Fitting an antibody to a barstar family protein

How does one binding surface accommodate both exposed carboxylates and oily aromatic rings? The site on this barstar family protein from Gammaproteobacteria places acidic and hydrophobic helical residues side by side, next to loops with accessible backbone groups. Covering the rings releases water, but covering a charge is costly unless it finds a new partner. All structures and outcomes here are model predictions, not experimental findings.

The target sequence is: MNIKTTVELDFSTIKEVDELYQTLAEKFGFPTGYGKNVDAIIDCLFGLRYPEEGMTKLSIDTNEKIIIQTKNISGAQQNLRDTLIFIVEFVNYKCAFKETPASILLLLGR

The starting antibody Fv is: VH: QVQLVQSGAEVKKPGASVKVSCKASGYDFTMHSIHWVRQAPGQGLEWMGYIFPRLGETKYNEKFKGKATMTSDTSASTAYMELSSLRSDDTAVYYCARYDIFKRKTDYWGQGTTVTVSS VL: DIVMTQSPSTLSASVGDRVTITCKASQSVGHKLAWYQQKPGKAPKLLISDASTLQSGVPSRFSGSGSGTEFTLTISSLQPDDFATYFCQQNGESPYTFGQGTKLEIK

Predicted starting complex, target first:
Amino acid sequence: MNIKTTVELDFSTIKEVDELYQTLAEKFGFPTGYGKNVDAIIDCLFGLRYPEEGMTKLSIDTNEKIIIQTKNISGAQQNLRDTLIFIVEFVNYKCAFKETPASILLLLGR
Amino acid sequence: QVQLVQSGAEVKKPGASVKVSCKASGYDFTMHSIHWVRQAPGQGLEWMGYIFPRLGETKYNEKFKGKATMTSDTSASTAYMELSSLRSDDTAVYYCARYDIFKRKTDYWGQGTTVTVSS
Amino acid sequence: DIVMTQSPSTLSASVGDRVTITCKASQSVGHKLAWYQQKPGKAPKLLISDASTLQSGVPSRFSGSGSGTEFTLTISSLQPDDFATYFCQQNGESPYTFGQGTKLEIK
Repeated sequence: MNIKTTVELDFSTIKEVDELYQTLAEKFGFPTGYGKNVDAIIDCLFGLRYPEEGMTKLSIDTNEKIIIQTKNISGAQQNLRDTLIFIVEFVNYKCAFKETPASILLLLGR
Repeated sequence: QVQLVQSGAEVKKPGASVKVSCKASGYDFTMHSIHWVRQAPGQGLEWMGYIFPRLGETKYNEKFKGKATMTSDTSASTAYMELSSLRSDDTAVYYCARYDIFKRKTDYWGQGTTVTVSS
Repeated sequence: DIVMTQSPSTLSASVGDRVTITCKASQSVGHKLAWYQQKPGKAPKLLISDASTLQSGVPSRFSGSGSGTEFTLTISSLQPDDFATYFCQQNGESPYTFGQGTKLEIK
């Protein structure tokens, strides 16, 4: 397992879904005007392996993965937790459709 | 096979409300967005907003914020759009359409629901 | 809001002609552009997604190209079934705006 980097999400400071989207956009480097909805986030994160698409500043090879490490997620609102879980799940589903390994691992911290 | 079947035509008076339904079949209703698009008589297409049933996420075109309310009933695989405080310029055909978030395309459309607002 | 401007608004052509419809965005939408065909009294039908990806079941005489701010839909040899109104739509940034439409008429 080859981990390129770890991106931290701190749910003590992320309180709303739009804040989650903005934090992901900043940490992964999404383009200006990325849509600010769940399917746009999935599209940008799926682009981690397709730097020619210009969907993120971060990029990984097919044999690499990114860890999203959470802090304080057990105290977050249910819709925030559900949204992050769905994003990671669906990005990895798209990877599987392309016959490539999952690109994102979710690591629960405190 | 994916299918979107909308409720029938409505004739309403100004000030009333209407709730248009869009029943989906042939796919996992919760895994794709339902977009709403209007077309006034003789006019082009206008994007109104969407609902993503899995997460309850909605986004509205600001033009329709306060006019339109988009909801869904997952157990019935049905999306709804309610238009409030109807005026004559709300007369249009209203379409629901499935946005495939995996393939990033609006691939299936309902047949449209004509809403006529007249005194 | 991203303004989508189609040209021409009306196009007269004959069966067998090659036609091109242009869609211009007021700011870049990358490849996030779709083309639809609509006949009177019918729902729109998806032709092209992601600027150039042909929808299954759409004849190969239809093609799309472009990226960023300028996009084209080309019909290489018009058939009688192709006389309709055509719309572009960007889905890069909410609200996901349509062009004003291009009516393709028989000459």

Numbering runs sequentially along each chain, without an antibody scheme. Each variant is compared with the parent sequence, meaning the best design so far, and its substitutions are kept only if it comes out ahead.

Heavy-chain I101 rests against target D39, F86 and F90, while light-chain K32 forms a salt bridge with target D43. What follows from heavy-chain I101L/light-chain K32S? Predicted binding is weaker. The variant cannot be placed reliably on the target, so its contacts are unknown. Serine cannot supply a salt bridge and leucine branches differently from isoleucine, so either substitution could be responsible.

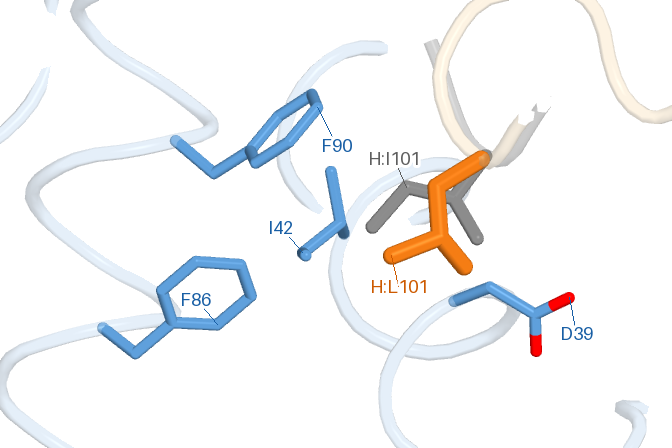
Heavy-chain I101L is shown with the old side chain in gray, the new one in orange, and target D39, I42, F86 and F90 in blue. Here and below, any dashes link polar atoms that lie close in one sampled model; a bond that most other predictions lack is treated as absent in the text.

Heavy-chain F52 lies against target V38 and F86, and light-chain S94 only grazes target G35. How does heavy-chain F52N/light-chain S94D fare? It comes out far ahead in the prediction and becomes the parent sequence. The asparagine keeps the contact with target V38 and hydrogen-bonds to D39, as heavy-chain S33 now does too. The new aspartate hydrogen-bonds to target N37. Satisfying these polar groups plausibly explains the gain, though the two contributions cannot be separated.

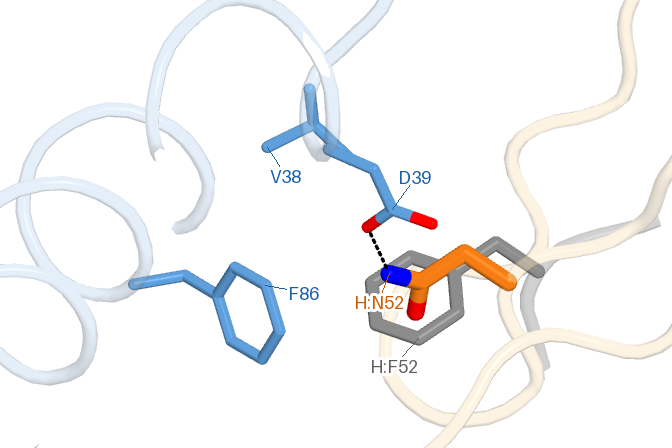
Heavy-chain F52N is shown with target V38, D39 and F86.

Heavy-chain L55 touches target V38, D82, T83 and F86, and heavy-chain Y99 hydrogen-bonds to target D43. What does heavy-chain L55I/Y99H do? Predicted binding is greatly reduced, and no dependable arrangement of the complex emerges. The shorter histidine might fail to reach target D43, or the isoleucine might fit differently. This pair alone cannot settle which matters.

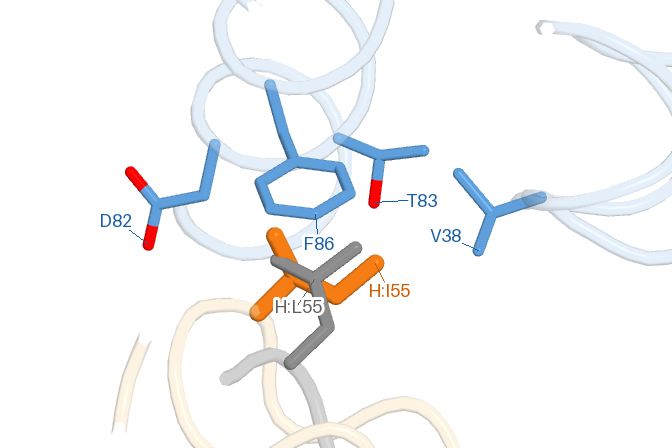
Heavy-chain L55I is shown with target V38, D82, T83 and F86.

What happens with heavy-chain L55I alone, replacing the same leucine beside target V38, D82, T83 and F86? The variant is predicted to bind more tightly, and the substitution is kept. Isoleucine gives up target D82 but retains the rest, so its shape may suit this mostly nonpolar patch. The result also points to heavy-chain Y99H, alone or in combination, as the previous variant's problem.

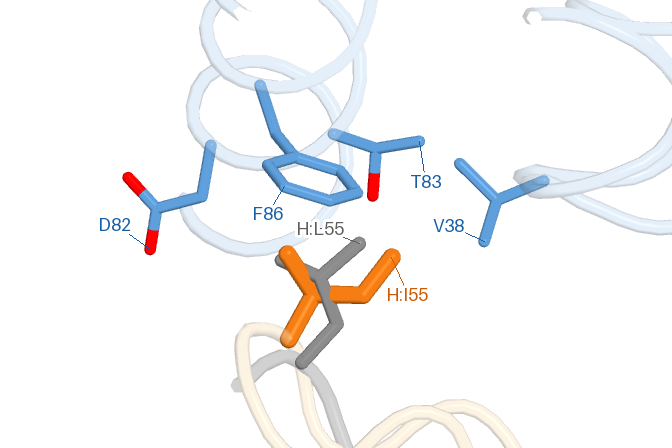
Heavy-chain L55I appears beside target V38, D82, T83 and F86.

Heavy-chain R54 leans on target F86 and forms a salt bridge with E89, while heavy-chain Y99 now just brushes target D39. Where does heavy-chain R54T/Y99W land? It comes out behind in the prediction. Threonine still touches target F86 but loses the salt bridge. Tryptophan settles against target D39, and heavy-chain Y50 loses its hold on D39 and the V38 backbone. Either disturbance could account for the decline.

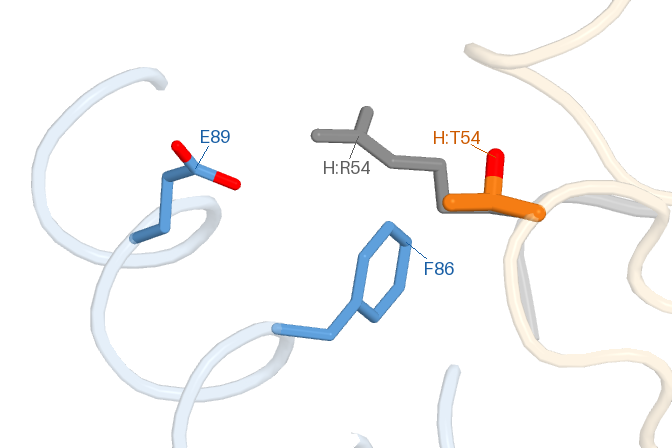
Heavy-chain R54T is shown with target F86 and E89.

Heavy-chain N52 touches target V38 and hydrogen-bonds to D39. What does a positive charge, introduced by heavy-chain N52R, do here? Predicted binding is essentially unchanged, so asparagine stays. Arginine forms a salt bridge with target D39 and touches V38 and F86, but light-chain V29 and K32 lose contact with target Y34. The gains and losses may cancel.

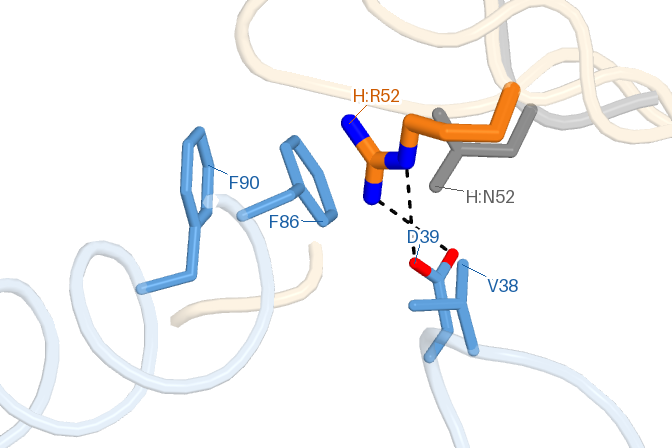
Heavy-chain N52R is shown with target V38, D39, F86 and F90.

Heavy-chain Y50 sits against target N37 and D39 and hydrogen-bonds to the V38 backbone. How does the site respond to heavy-chain Y50W? Predicted binding is much weaker, with no trustworthy model of the complex. Tryptophan is larger and lacks the hydroxyl, so it probably fits poorly against this polar stretch.

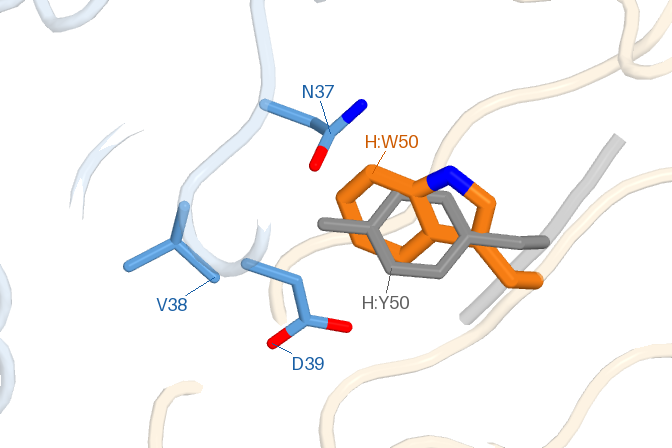
Heavy-chain Y50W is shown with target N37, V38 and D39.

Light-chain E93 touches target G33 and forms a salt bridge with K36. What is the effect of light-chain E93N? The variant comes out far behind in the prediction. Asparagine keeps the contact with target G33 but loses the salt bridge, and heavy-chain Y50 disengages from target D39 and the V38 backbone. These losses may contribute in this parent sequence, though they do not clearly explain so large a drop.

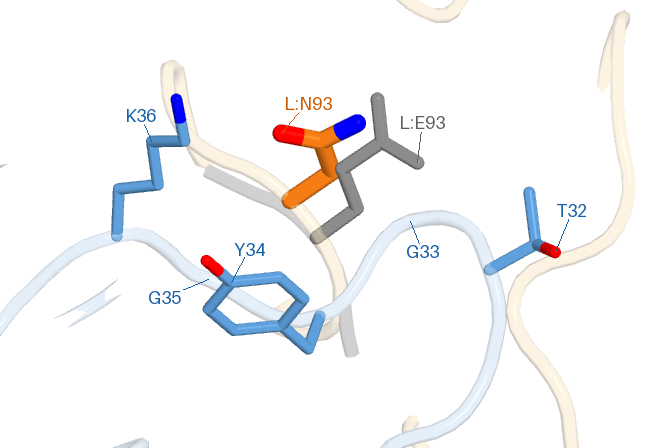
Light-chain E93N is shown with the target loop from T32 to K36.

Heavy-chain F102 lies among target F90, Y93, K94 and F97. Light-chain K32 touches target Y34 and M55 and pairs with D43. What comes of heavy-chain F102L/light-chain K32R? Predicted binding is improved, and both substitutions carry forward. Leucine covers the same patch and adds a hydrogen bond from its backbone to target K94. Arginine forms salt bridges with both D43 and E53 of the target, which suits its broad charged group. Either could drive the gain, which comes despite losing the light-chain E93 salt bridge and the heavy-chain Y50 hydrogen bond.

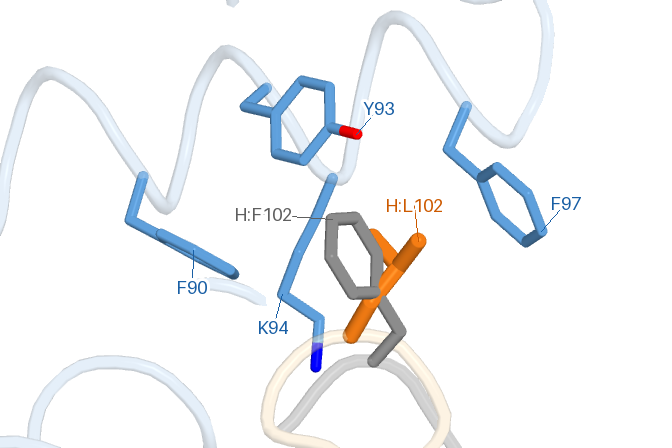
Heavy-chain F102L is shown with target F90, Y93, K94 and F97.

Light-chain E93 now touches only target G33. How does light-chain E93S compare? It comes out about level in the prediction, and glutamate stays. Serine hydrogen-bonds to the target G33 backbone and touches Y34, while light-chain H31 gains a hydrogen bond to target E53. A negative charge appears dispensable here, perhaps because this parent sequence has no bridge to target K36 to lose.

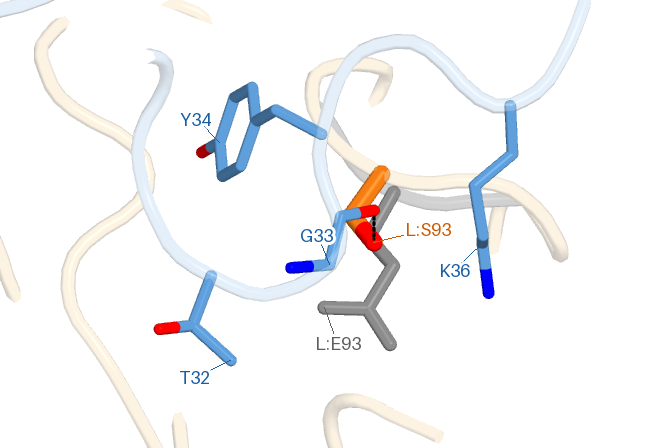
Light-chain E93S is shown with target T32, G33, Y34 and K36.

Heavy-chain N52 hydrogen-bonds to target D39, and heavy-chain L102 covers the aromatic patch around target K94. What is expected of heavy-chain N52D/L102F? It is predicted to bind more weakly. The aspartate puts a negative charge beside target D39, and the phenylalanine keeps the patch but loses the backbone hydrogen bond to K94. Repulsion is a likely cost, although the return to phenylalanine may also contribute.

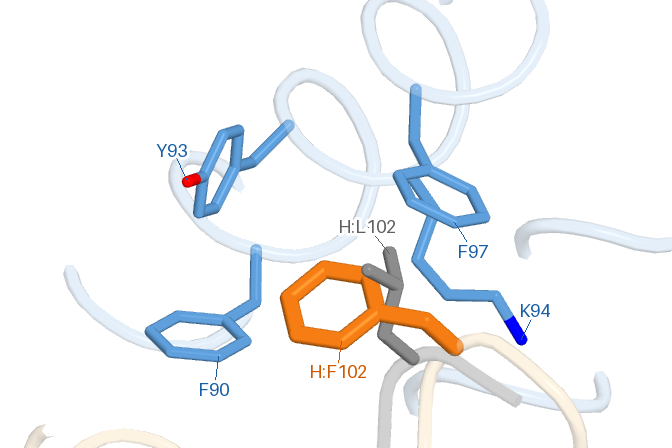
Heavy-chain L102F is shown with target F90, Y93, K94 and F97.

Heavy-chain I101 contacts target D39, I42 and F90, while light-chain G92 scarcely reaches target Y34. How does heavy-chain I101V/light-chain G92F turn out? Predicted binding is reduced. Valine loses target I42, though its backbone hydrogen-bonds to K94. Phenylalanine meets target P31 and Y34, and its backbone bonds to that of G35, while heavy-chain Y50 loses target D39. Either the smaller valine or strain from replacing a flexible glycine might outweigh the new contacts.

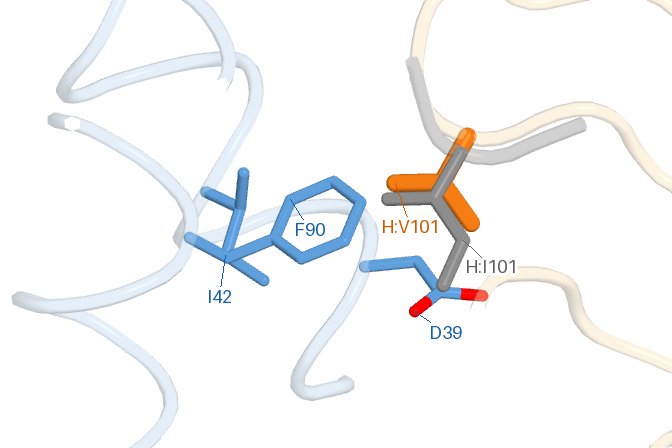
Heavy-chain I101V is shown with target D39, I42 and F90.

Heavy-chain D100 has no lasting contact with the target, and light-chain G30 only skims target Y34. What does heavy-chain D100N/light-chain G30F bring? Predicted binding is stronger, and this becomes the parent sequence. The new ring lies against target P31, Y34, G54 and M55, while the asparagine remains unengaged. Burying this largely nonpolar loop surface is a plausible benefit, but removing a negative charge from a binder facing an acidic site could help too.

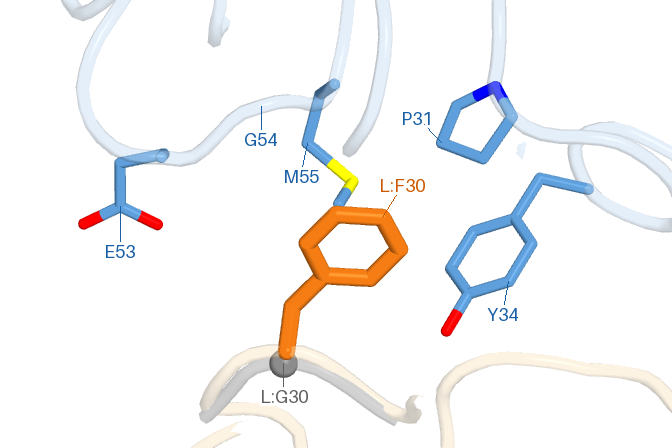
Light-chain G30F is shown with target P31, Y34, E53, G54 and M55.

Heavy-chain I101 still contacts target D39, I42 and F90, and its backbone now hydrogen-bonds to K94. What does heavy-chain I101V do by itself? Predicted binding is about the same, so isoleucine remains. Valine loses only target I42, and heavy-chain Y50 regains its bond to the target V38 backbone. This suggests that light-chain G92F was the liability in the earlier pair, although the parent sequence has since changed.

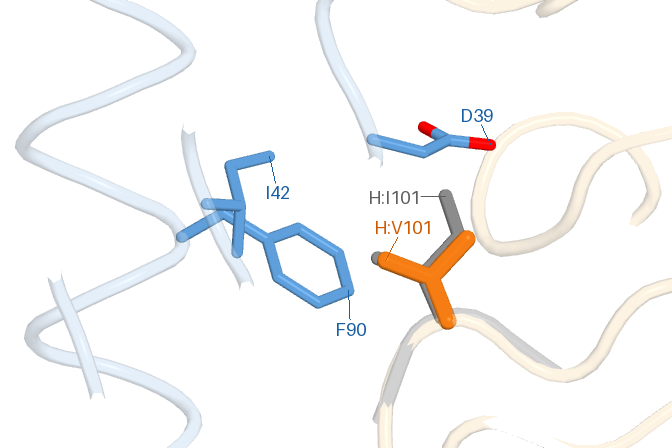
Heavy-chain I101V appears beside target D39, I42 and F90.

Heavy-chain L102 nestles against target F90, Y93, K94 and F97. Does moving its branch point with heavy-chain L102I matter? Predicted binding is effectively unchanged, and leucine is retained. Isoleucine touches the same rings and hydrogen-bonds to target K94 through its backbone. The patch seems to accept more than one hydrophobic shape.

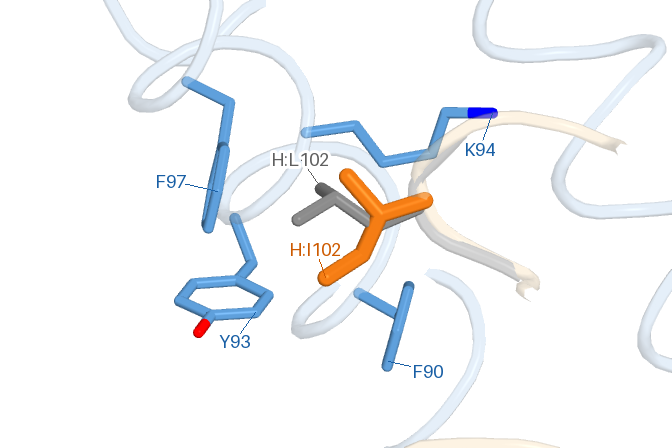
Heavy-chain L102I is shown with target F90, Y93, K94 and F97.

Heavy-chain S33 hydrogen-bonds to target D39, and light-chain V29 makes glancing contact with target Y34. What results from heavy-chain S33K/light-chain V29M? The variant is predicted to bind far more weakly. Lysine forms a salt bridge with target D39, but methionine finds no stable partner and the antibody shifts. Heavy-chain Y50 loses target N37 and D39, and heavy-chain N52 loses target V38. The long lysine may crowd a space suited to serine, though an effect of methionine cannot be excluded.

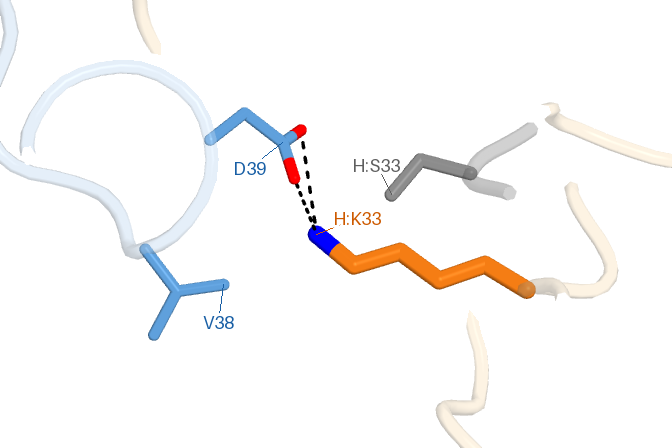
Heavy-chain S33K is shown with target V38 and D39.

Heavy-chain I101 and L102 together cover target D39, I42, F90, Y93, K94 and F97. How does heavy-chain I101E/L102N perform? It comes out far behind in the prediction, and its placement is too uncertain to assign contacts. Both substitutions remove hydrophobic surface opposite the target's rings, and glutamate may also repel target D39.

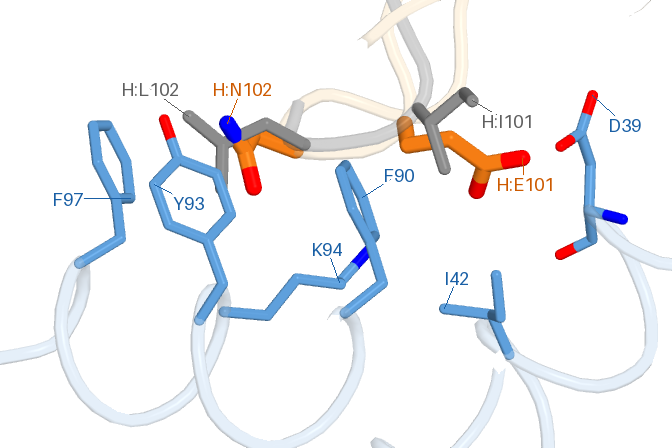
Heavy-chain I101E/L102N is shown with target D39, I42, F90, Y93, K94 and F97.

Light-chain S28 lies just within reach of target Y34. What does a ring do here, in light-chain S28F? Predicted binding is about unchanged, so serine stays. Phenylalanine also only grazes target Y34, and light-chain E93 loses contact with that residue. The position is probably too peripheral for a ring to bury much surface.

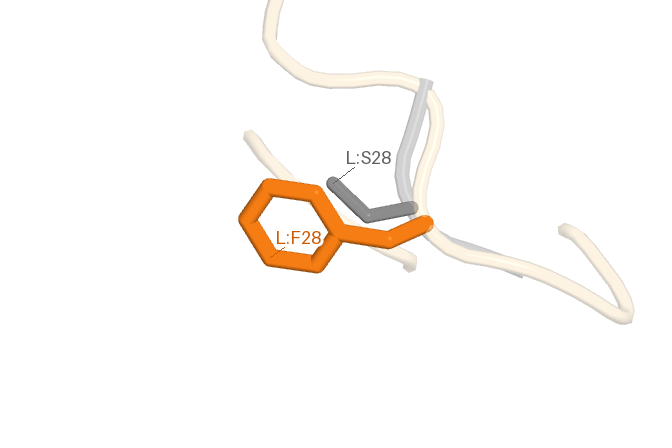
Light-chain S28F is shown with no target residue near enough to draw.

The best design combines heavy-chain F52N/L55I/D100N/F102L with light-chain G30F/K32R/S94D. It comes out far ahead of the starting antibody in the prediction, and its interface is modelled with confidence.

Its sequence is: VH: QVQLVQSGAEVKKPGASVKVSCKASGYDFTMHSIHWVRQAPGQGLEWMGYINPRIGETKYNEKFKGKATMTSDTSASTAYMELSSLRSDDTAVYYCARYNILKRKTDYWGQGTTVTVSS VL: DIVMTQSPSTLSASVGDRVTITCKASQSVFHRLAWYQQKPGKAPKLLISDASTLQSGVPSRFSGSGSGTEFTLTISSLQPDDFATYFCQQNGEDPYTFGQGTKLEIK

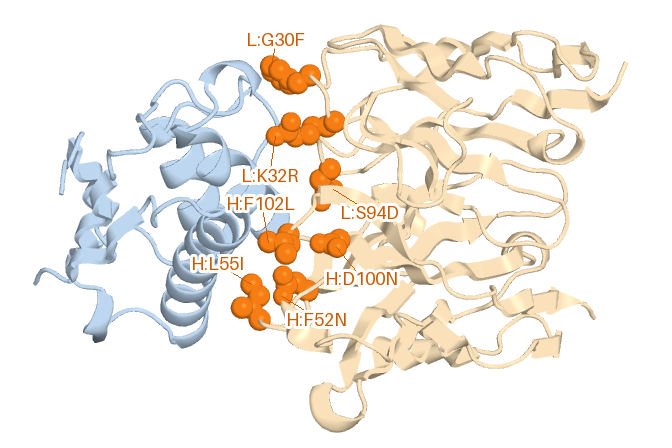
The final complex is shown with the target in pale blue, the antibody in pale orange and the side chains that differ from the start as orange spheres.

Around target N37, V38 and D39, the predictions favor closely fitted polar partners. Heavy-chain S33 and N52 hydrogen-bond to target D39, light-chain D94 and Y96 do the same for N37, and heavy-chain Y50 lies against both. Heavy-chain E57 and K59, never varied, engage the nearby target backbone along with Y21 and D18. The target's acidic D43 and E53 are met by positive side chains, light-chain R32 and heavy-chain R104.

On the target's hydrophobic helical face, the predictions favor branched aliphatic residues in the heavy chain: isoleucine at 55 against target V38 and F86, isoleucine or valine at 101 against F90, and leucine or isoleucine at 102 against F90, Y93 and F97. Light-chain F30 covers the target loops around Y34 and M55, although, like most of the retained substitutions, it is tested only as part of a pair.

The predictions argue against tryptophan at heavy-chain 50 and asparagine at light-chain 93. With less certainty, because the substitutions come in pairs, they also disfavor acids beside target D39, polar residues at heavy-chain 101 and 102, replacement of heavy-chain Y99, and bulk at heavy-chain 33 or light-chain 92. An added salt bridge or ring seems useful only where it fits without displacing the contacts around target N37 to D39.